The target is a MerR family transcriptional regulator from Flavobacteriaceae, possibly a single domain of it. The site is a largely helical surface, together with a loop near the N-terminus.

Target sequence: MDTQLIHLNDFCTSYEIEITFITELYNYDIIELKRVDDHQFIPLEELPKVEKMVRLHQDLNINIEGLEAVHQLLERNSAMQEELRLLKQKLNRLDAI

Starting nanobody (VHH): QVQLVESGGGLVQAGGSLRLSCAASGFTVSDYEMAWYRQAPGKQRELVAAILDSGSKAVADFVKGRFTISRGNAKNTVYLQMNSLSVEDTAVYYCATDIDLFSRLGPDYWGQGTQVTVSS

Modelled complex:
Amino acid sequence: MDTQLIHLNDFCTSYEIEITFITELYNYDIIELKRVDDHQFIPLEELPKVEKMVRLHQDLNINIEGLEAVHQLLERNSAMQEELRLLKQKLNRLDAI
Amino acid sequence: QVQLVESGGGLVQAGGSLRLSCAASGFTVSDYEMAWYRQAPGKQRELVAAILDSGSKAVADFVKGRFTISRGNAKNTVYLQMNSLSVEDTAVYYCATDIDLFSRLGPDYWGQGTQVTVSS
Repeated sequence: MDTQLIHLNDFCTSYEIEITFITELYNYDIIELKRVDDHQFIPLEELPKVEKMVRLHQDLNINIEGLEAVHQLLERNSAMQEELRLLKQKLNRLDAI
Repeated sequence: QVQLVESGGGLVQAGGSLRLSCAASGFTVSDYEMAWYRQAPGKQRELVAAILDSGSKAVADFVKGRFTISRGNAKNTVYLQMNSLSVEDTAVYYCATDIDLFSRLGPDYWGQGTQVTVSS
């Protein structure tokens, strides 16, 4: 049976990354982690973001301060894409007869 | 070029089961996170299940114990096994992946979706 949470140790072993890197992402408010008893987990909703940050770090050698900047830029880009979608939706309504 | 094609949707009675497939081309499914989302009429898309390139899996609380994500690497395909379906599971189901590092937060490639309709 699948779970909604991924144990932090299992994630780090699978990606060959230090737990301290993931806890730094949490400390910089880039991701959220859930603590259950003495164990930390990655929520399902955070998985795509955590994986992207790991790929940026491992593939491009971006350090934690750089990842904070990339995170903020990606958030702004996503917000702009949503605003464009809404504006296009309004334009389509105005062009409809 | 990256392409995702969902199949396996349809009409099913409450309590029934369906197996959705997402055939991928232009990339290897085991190299990236793959996810299933759904969107019911008038609602936002919501994440249902994910499988990481490592093989680690997670499902949303609202489908826990009922849905299972898996992949067939030889067929370059991701599956969603849906059991104990209810009317609330009626939605268009989308397969998605995130390949481009700087495109956006969240998936950058989506399939066209497959309709799942659960009748009471």

All structures and outcomes here are computed predictions, and real binding may differ. Residues are numbered sequentially along each chain, without an antibody numbering scheme. Each mutant is built on and compared with the reference, the best design so far, which at first is the starting nanobody.

What happens when the binder takes V59Y in CDR2 and I99W in CDR3? Predicted affinity falls sharply. In the reference, Val59 rests against target Asp2 and pairs backbones with Thr3, while Ile99 has a backbone hydrogen bond with target Arg55. The mutant cannot be placed reliably, and either bulky ring could be responsible.

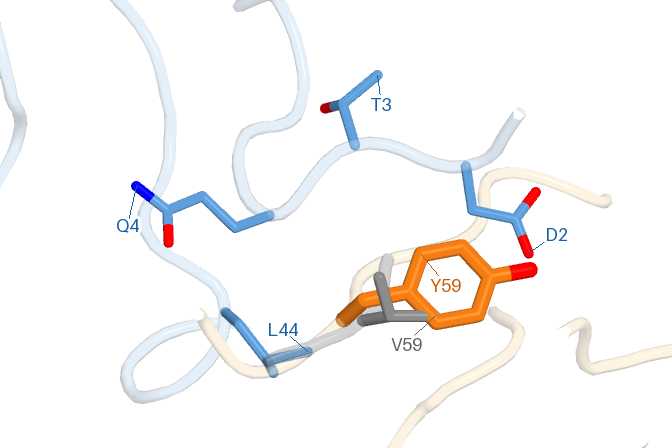
V59Y overlaid on the reference pose, with the old side chain gray, the new one orange, and target Asp2, Thr3, Gln4 and Leu44 blue. Dashes in these pictures mark polar contacts in a single prediction; only those that persist from model to model count as bonds in the text.

How does R104L in CDR3 fare? Predicted affinity is lower, and the binding pose is uncertain. Arg104 lies against target Gln81 and hydrogen-bonds to it. A leucine side chain cannot make that bond, which may explain the loss.

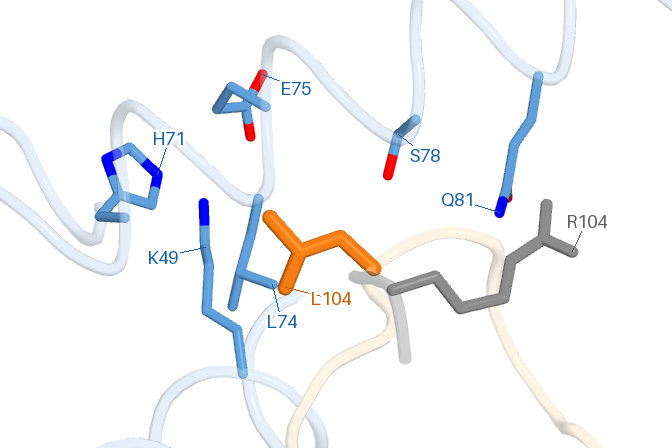
R104L with target residues including Glu75, Ser78 and Gln81.

What does V59K do? It lowers predicted affinity greatly. Lysine might seem a good partner for target Asp2, which Val59 touches, but no dependable pose emerges, and the contacts do not explain the drop.

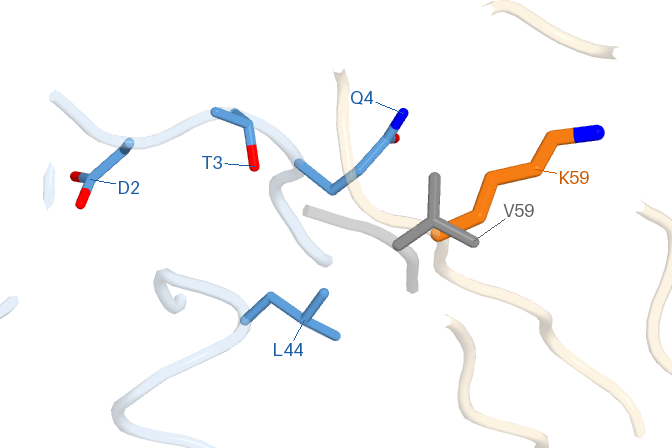
V59K with target Asp2, Thr3, Gln4 and Leu44.

What if S56T in CDR2 is paired with I99T? Predicted affinity falls. Ser56 only grazes target Ile6 and Ser14, and Ile99 meets target Arg55 through a backbone bond that threonine could in principle keep. With the mutant's placement in doubt, the cause remains open.

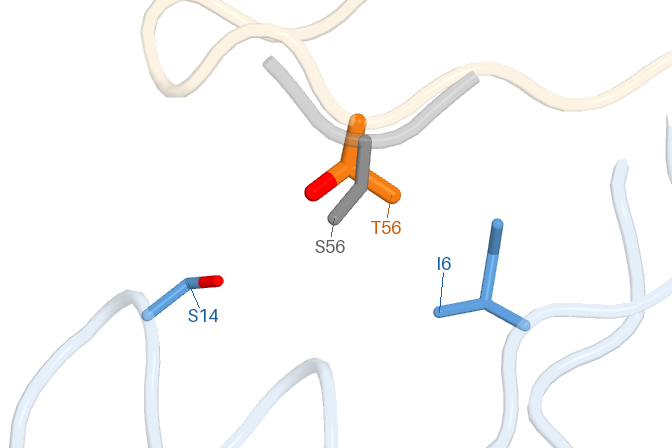
S56T with target Ile6 and Ser14.

How does L52Y in CDR2 compare? Its predicted affinity is lower. Leu52 nestles among target Phe11, Tyr15 and Leu47, a hydrophobic patch. Tyrosine may be too large or too polar for that space, although there is no trustworthy pose to confirm this.

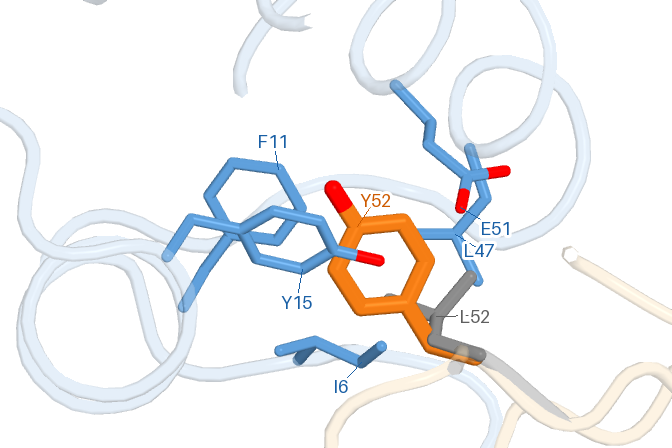
L52Y overlaid on the reference pose, with target Ile6, Phe11, Tyr15, Leu47 and Glu51.

What follows from D100E and L105Q, both in CDR3? Predicted affinity falls steeply, and the pose is unresolved. Asp100 has a backbone hydrogen bond with target Lys52, while Leu105 lies against target Lys49, Leu74 and Glu75 and has a backbone bond with Ser78. Polar glutamine plausibly fits there less well, but its effect cannot be separated from that of D100E.

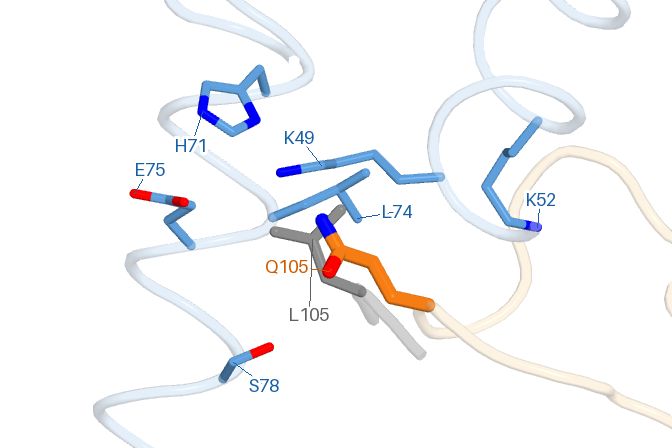
L105Q with target residues including Lys49, Leu74, Glu75 and Ser78.

What is the effect of D53S in CDR2? Predicted affinity rises sharply, and this mutant becomes the reference. Asp53 touches and hydrogen-bonds to target Tyr15, but holds a negative charge close to target Glu51. Ser53 hydrogen-bonds to both Tyr15 and Glu51, and binder Glu33 gains a backbone bond with Glu51. The small, neutral hydroxyl probably turns a repulsion into a favorable contact.

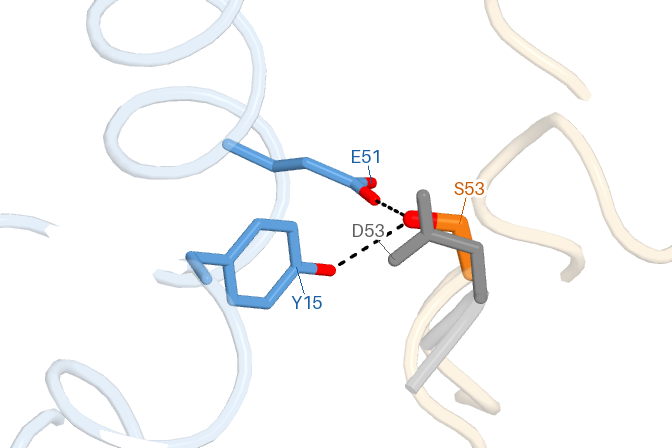
D53S with target Tyr15 and Glu51.

With Ser53 in place, what does I99L do? Predicted affinity falls. Both isomers only brush target Arg55, so the local contacts offer no explanation. Elsewhere, binder Lys57 and Ile69 lose their contacts with target Asp2, which may reflect a wider shift.

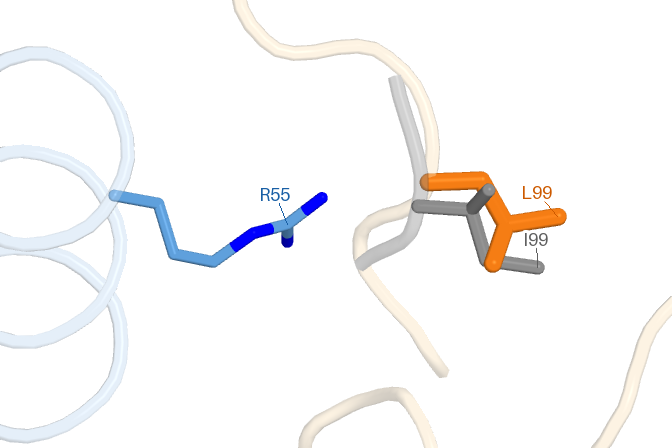
I99L with target Arg55.

What about V59D together with L101P in CDR3? Predicted affinity is much lower, with no reliable pose. Leu101 leans on target Arg55 and Leu56 and has a backbone bond with Lys52, whereas proline offers less reach and constrains the loop. Asp59 could also repel target Asp2, so either substitution may contribute.

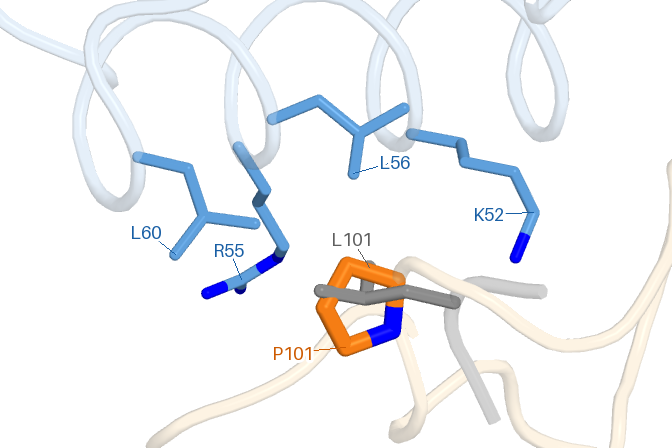
L101P with target Lys52, Arg55, Leu56 and Leu60.

How does V59Y fare on its own? Predicted affinity is lower. Tyrosine keeps the backbone pairing with target Thr3 but gives up valine's contact with Asp2. Binder Lys57 and Ile69 also part from Asp2, and binder Ala58 from target Leu44, suggesting that the ring unsettles this edge of the interface.

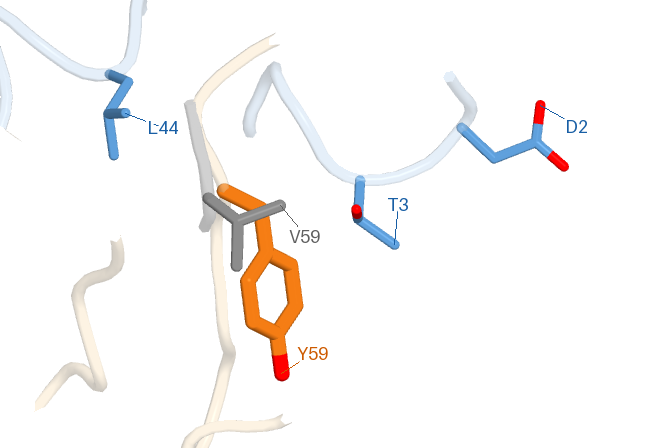
V59Y with target Asp2, Thr3 and Leu44.

What comes of D98N in CDR3? Predicted affinity falls. Asp98 forms a salt bridge with target Lys52. Asparagine hydrogen-bonds to Lys52 and Arg55 but lacks the charge, which this basic patch appears to prefer. Among other shifts, binder Ser53 loses a hydrogen bond to target Glu51.

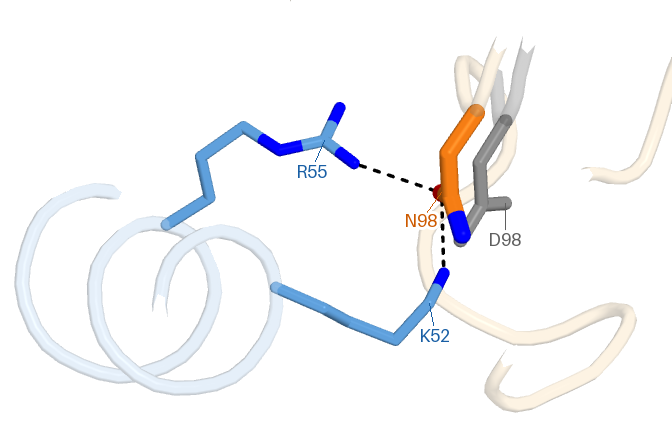
D98N with target Lys52 and Arg55.

What does E33Y in CDR1 change? Predicted affinity is higher, and Tyr33 joins Ser53 in the reference. Glu33 touches target Pro48 but sits near the like charge of Glu51. Tyrosine retains the Pro48 contact and the backbone bond with Glu51, and also reaches target Leu47. Charge relief and added hydrophobic contact probably outweigh the contacts lost elsewhere with target Asp2 and Leu44.

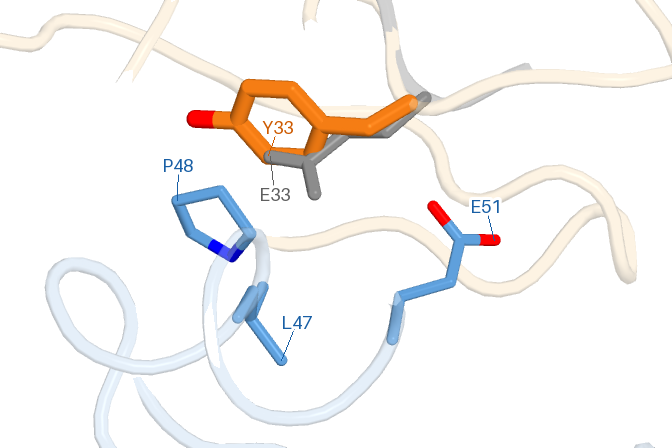
E33Y with target Leu47, Pro48 and Glu51.

What if Y33L is combined with A58R in CDR2? Predicted affinity falls. Leu33 still touches target Leu47 and Pro48 but loses the backbone bond with Glu51. Arg58 trades alanine's contact with target Gln4 for contacts with Thr3, Ile6 and the backbone of Leu5. Binder Ser53 also loses its bonds to target Glu51, a possible cause that cannot be assigned to either substitution.

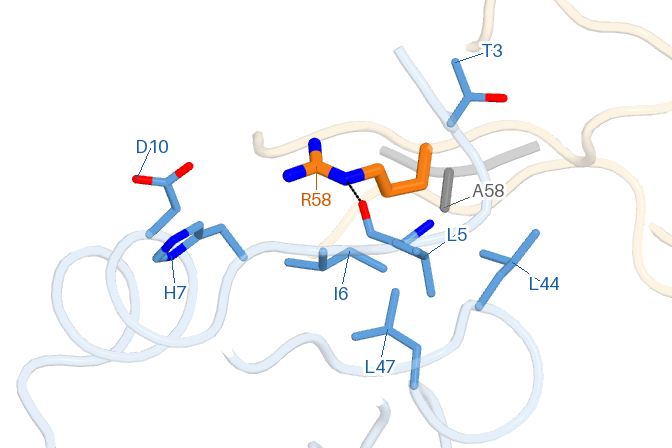
A58R with target residues including Thr3, Leu5 and Ile6.

How do S56D and V59Q act together? Predicted affinity rises, and both pass into the reference. Where Ser56 hardly reaches the target, Asp56 rests on Ile6 and hydrogen-bonds to Ser14. Gln59 exchanges valine's contacts with target Asp2 and Thr3 for packing and backbone pairing with Gln4, which binder Asp61 releases. Either new arrangement could account for the gain.

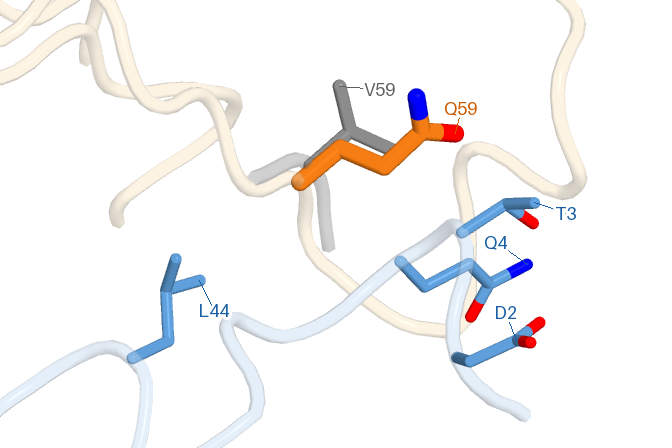
V59Q with target Asp2, Thr3, Gln4 and Leu44.

What results from D100W with L101W? There is a large fall in predicted affinity. Trp100 loses the backbone bond with target Lys52 and scarcely touches it. Trp101 keeps leucine's contacts with target Arg55 and Leu56 and adds Lys52, yet binder Asp98 loses its backbone bond with Arg55 and its contact with target Pro48. Adjacent large rings may distort the loop.

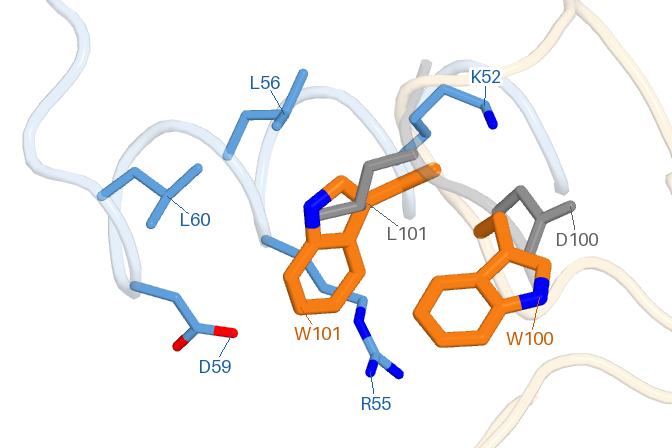
D100W and L101W with target Lys52, Arg55, Leu56, Asp59 and Leu60.

Where does S54D in CDR2 lead? Predicted affinity is far lower. Asp54 keeps serine's contact with target Tyr15 and gains a hydrogen bond to Ser14. However, binder Asp56 loses its own bond to Ser14, and binder Gln59 its backbone pairing with target Gln4. The nearby aspartates may repel each other and compete for the same partner.

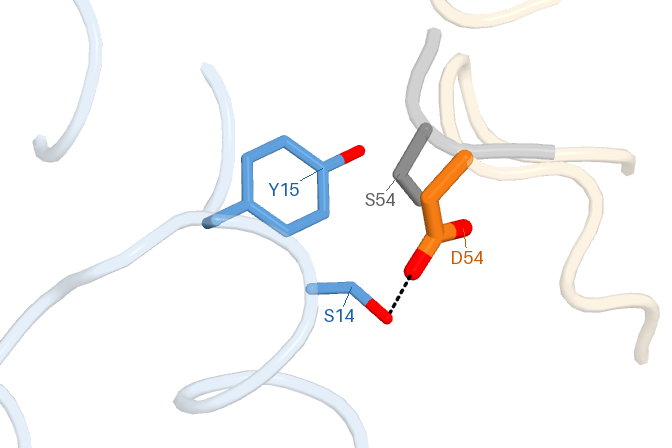
S54D with target Ser14 and Tyr15.

How does Y33A fare alongside K57R in CDR2? Predicted affinity falls a long way. Ala33 keeps the backbone bond with target Glu51 but no longer reaches Leu47 or Pro48. Binder position 57 only skims target Ile6 as either lysine or arginine, while Gln59 shifts its pairing from target Gln4 to Thr3. Losing the ring is the likelier cause, though neither substitution is tested alone.

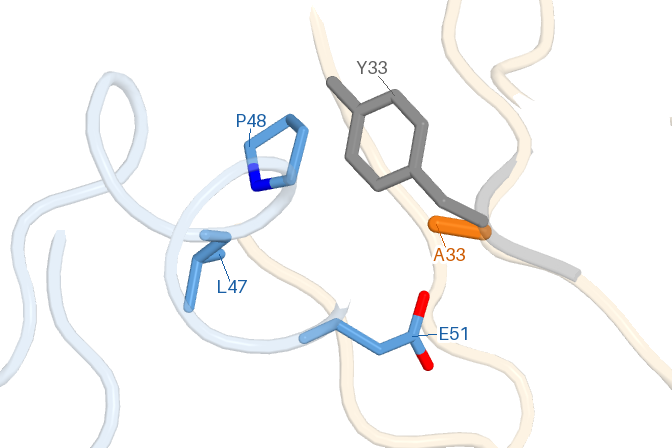
Y33A with target Leu47, Pro48 and Glu51.

The best design of the series carries E33Y, D53S, S56D and V59Q. Its predicted affinity is much higher than that of the starting nanobody, and its interface is modelled with confidence.

Its sequence: QVQLVESGGGLVQAGGSLRLSCAASGFTVSDYYMAWYRQAPGKQRELVAAILSSGDKAQADFVKGRFTISRGNAKNTVYLQMNSLSVEDTAVYYCATDIDLFSRLGPDYWGQGTQVTVSS

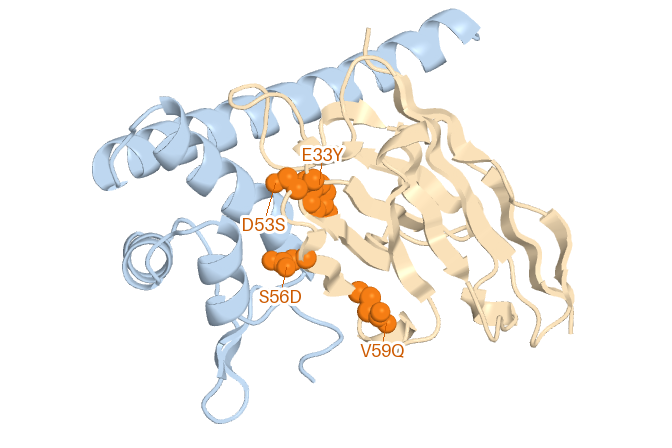
The whole final complex, with the target pale blue, the binder pale orange and the side chains that differ from the start as orange spheres.

Against this target, the predictions favor neutral binder residues near target Glu51: a small hydrogen-bonding serine at position 53 and a tyrosine at 33 that covers target Leu47 and Pro48. They also favor leucine at 52 against target Phe11 and Tyr15. Binder Asp56 and Gln59 are favored as a pair, engaging target Ser14 and the N-terminal loop.

In CDR3, the predictions favor an acidic residue at 98 for target Lys52, isoleucine at 99, and arginine at 104 for target Gln81. Binder Leu101, Phe102 and Leu105 supply hydrophobic contact around target Leu56, Val70 and Leu74, although none is varied alone. The changes to avoid are those that put aspartate at 53 or 54, glutamate at 33, tyrosine at 52, or lysine or tyrosine at 59. On the weaker evidence of paired substitutions, the predictions also disfavor proline at 101, tryptophans at 99 to 101, glutamine at 105 and a smaller side chain at 33.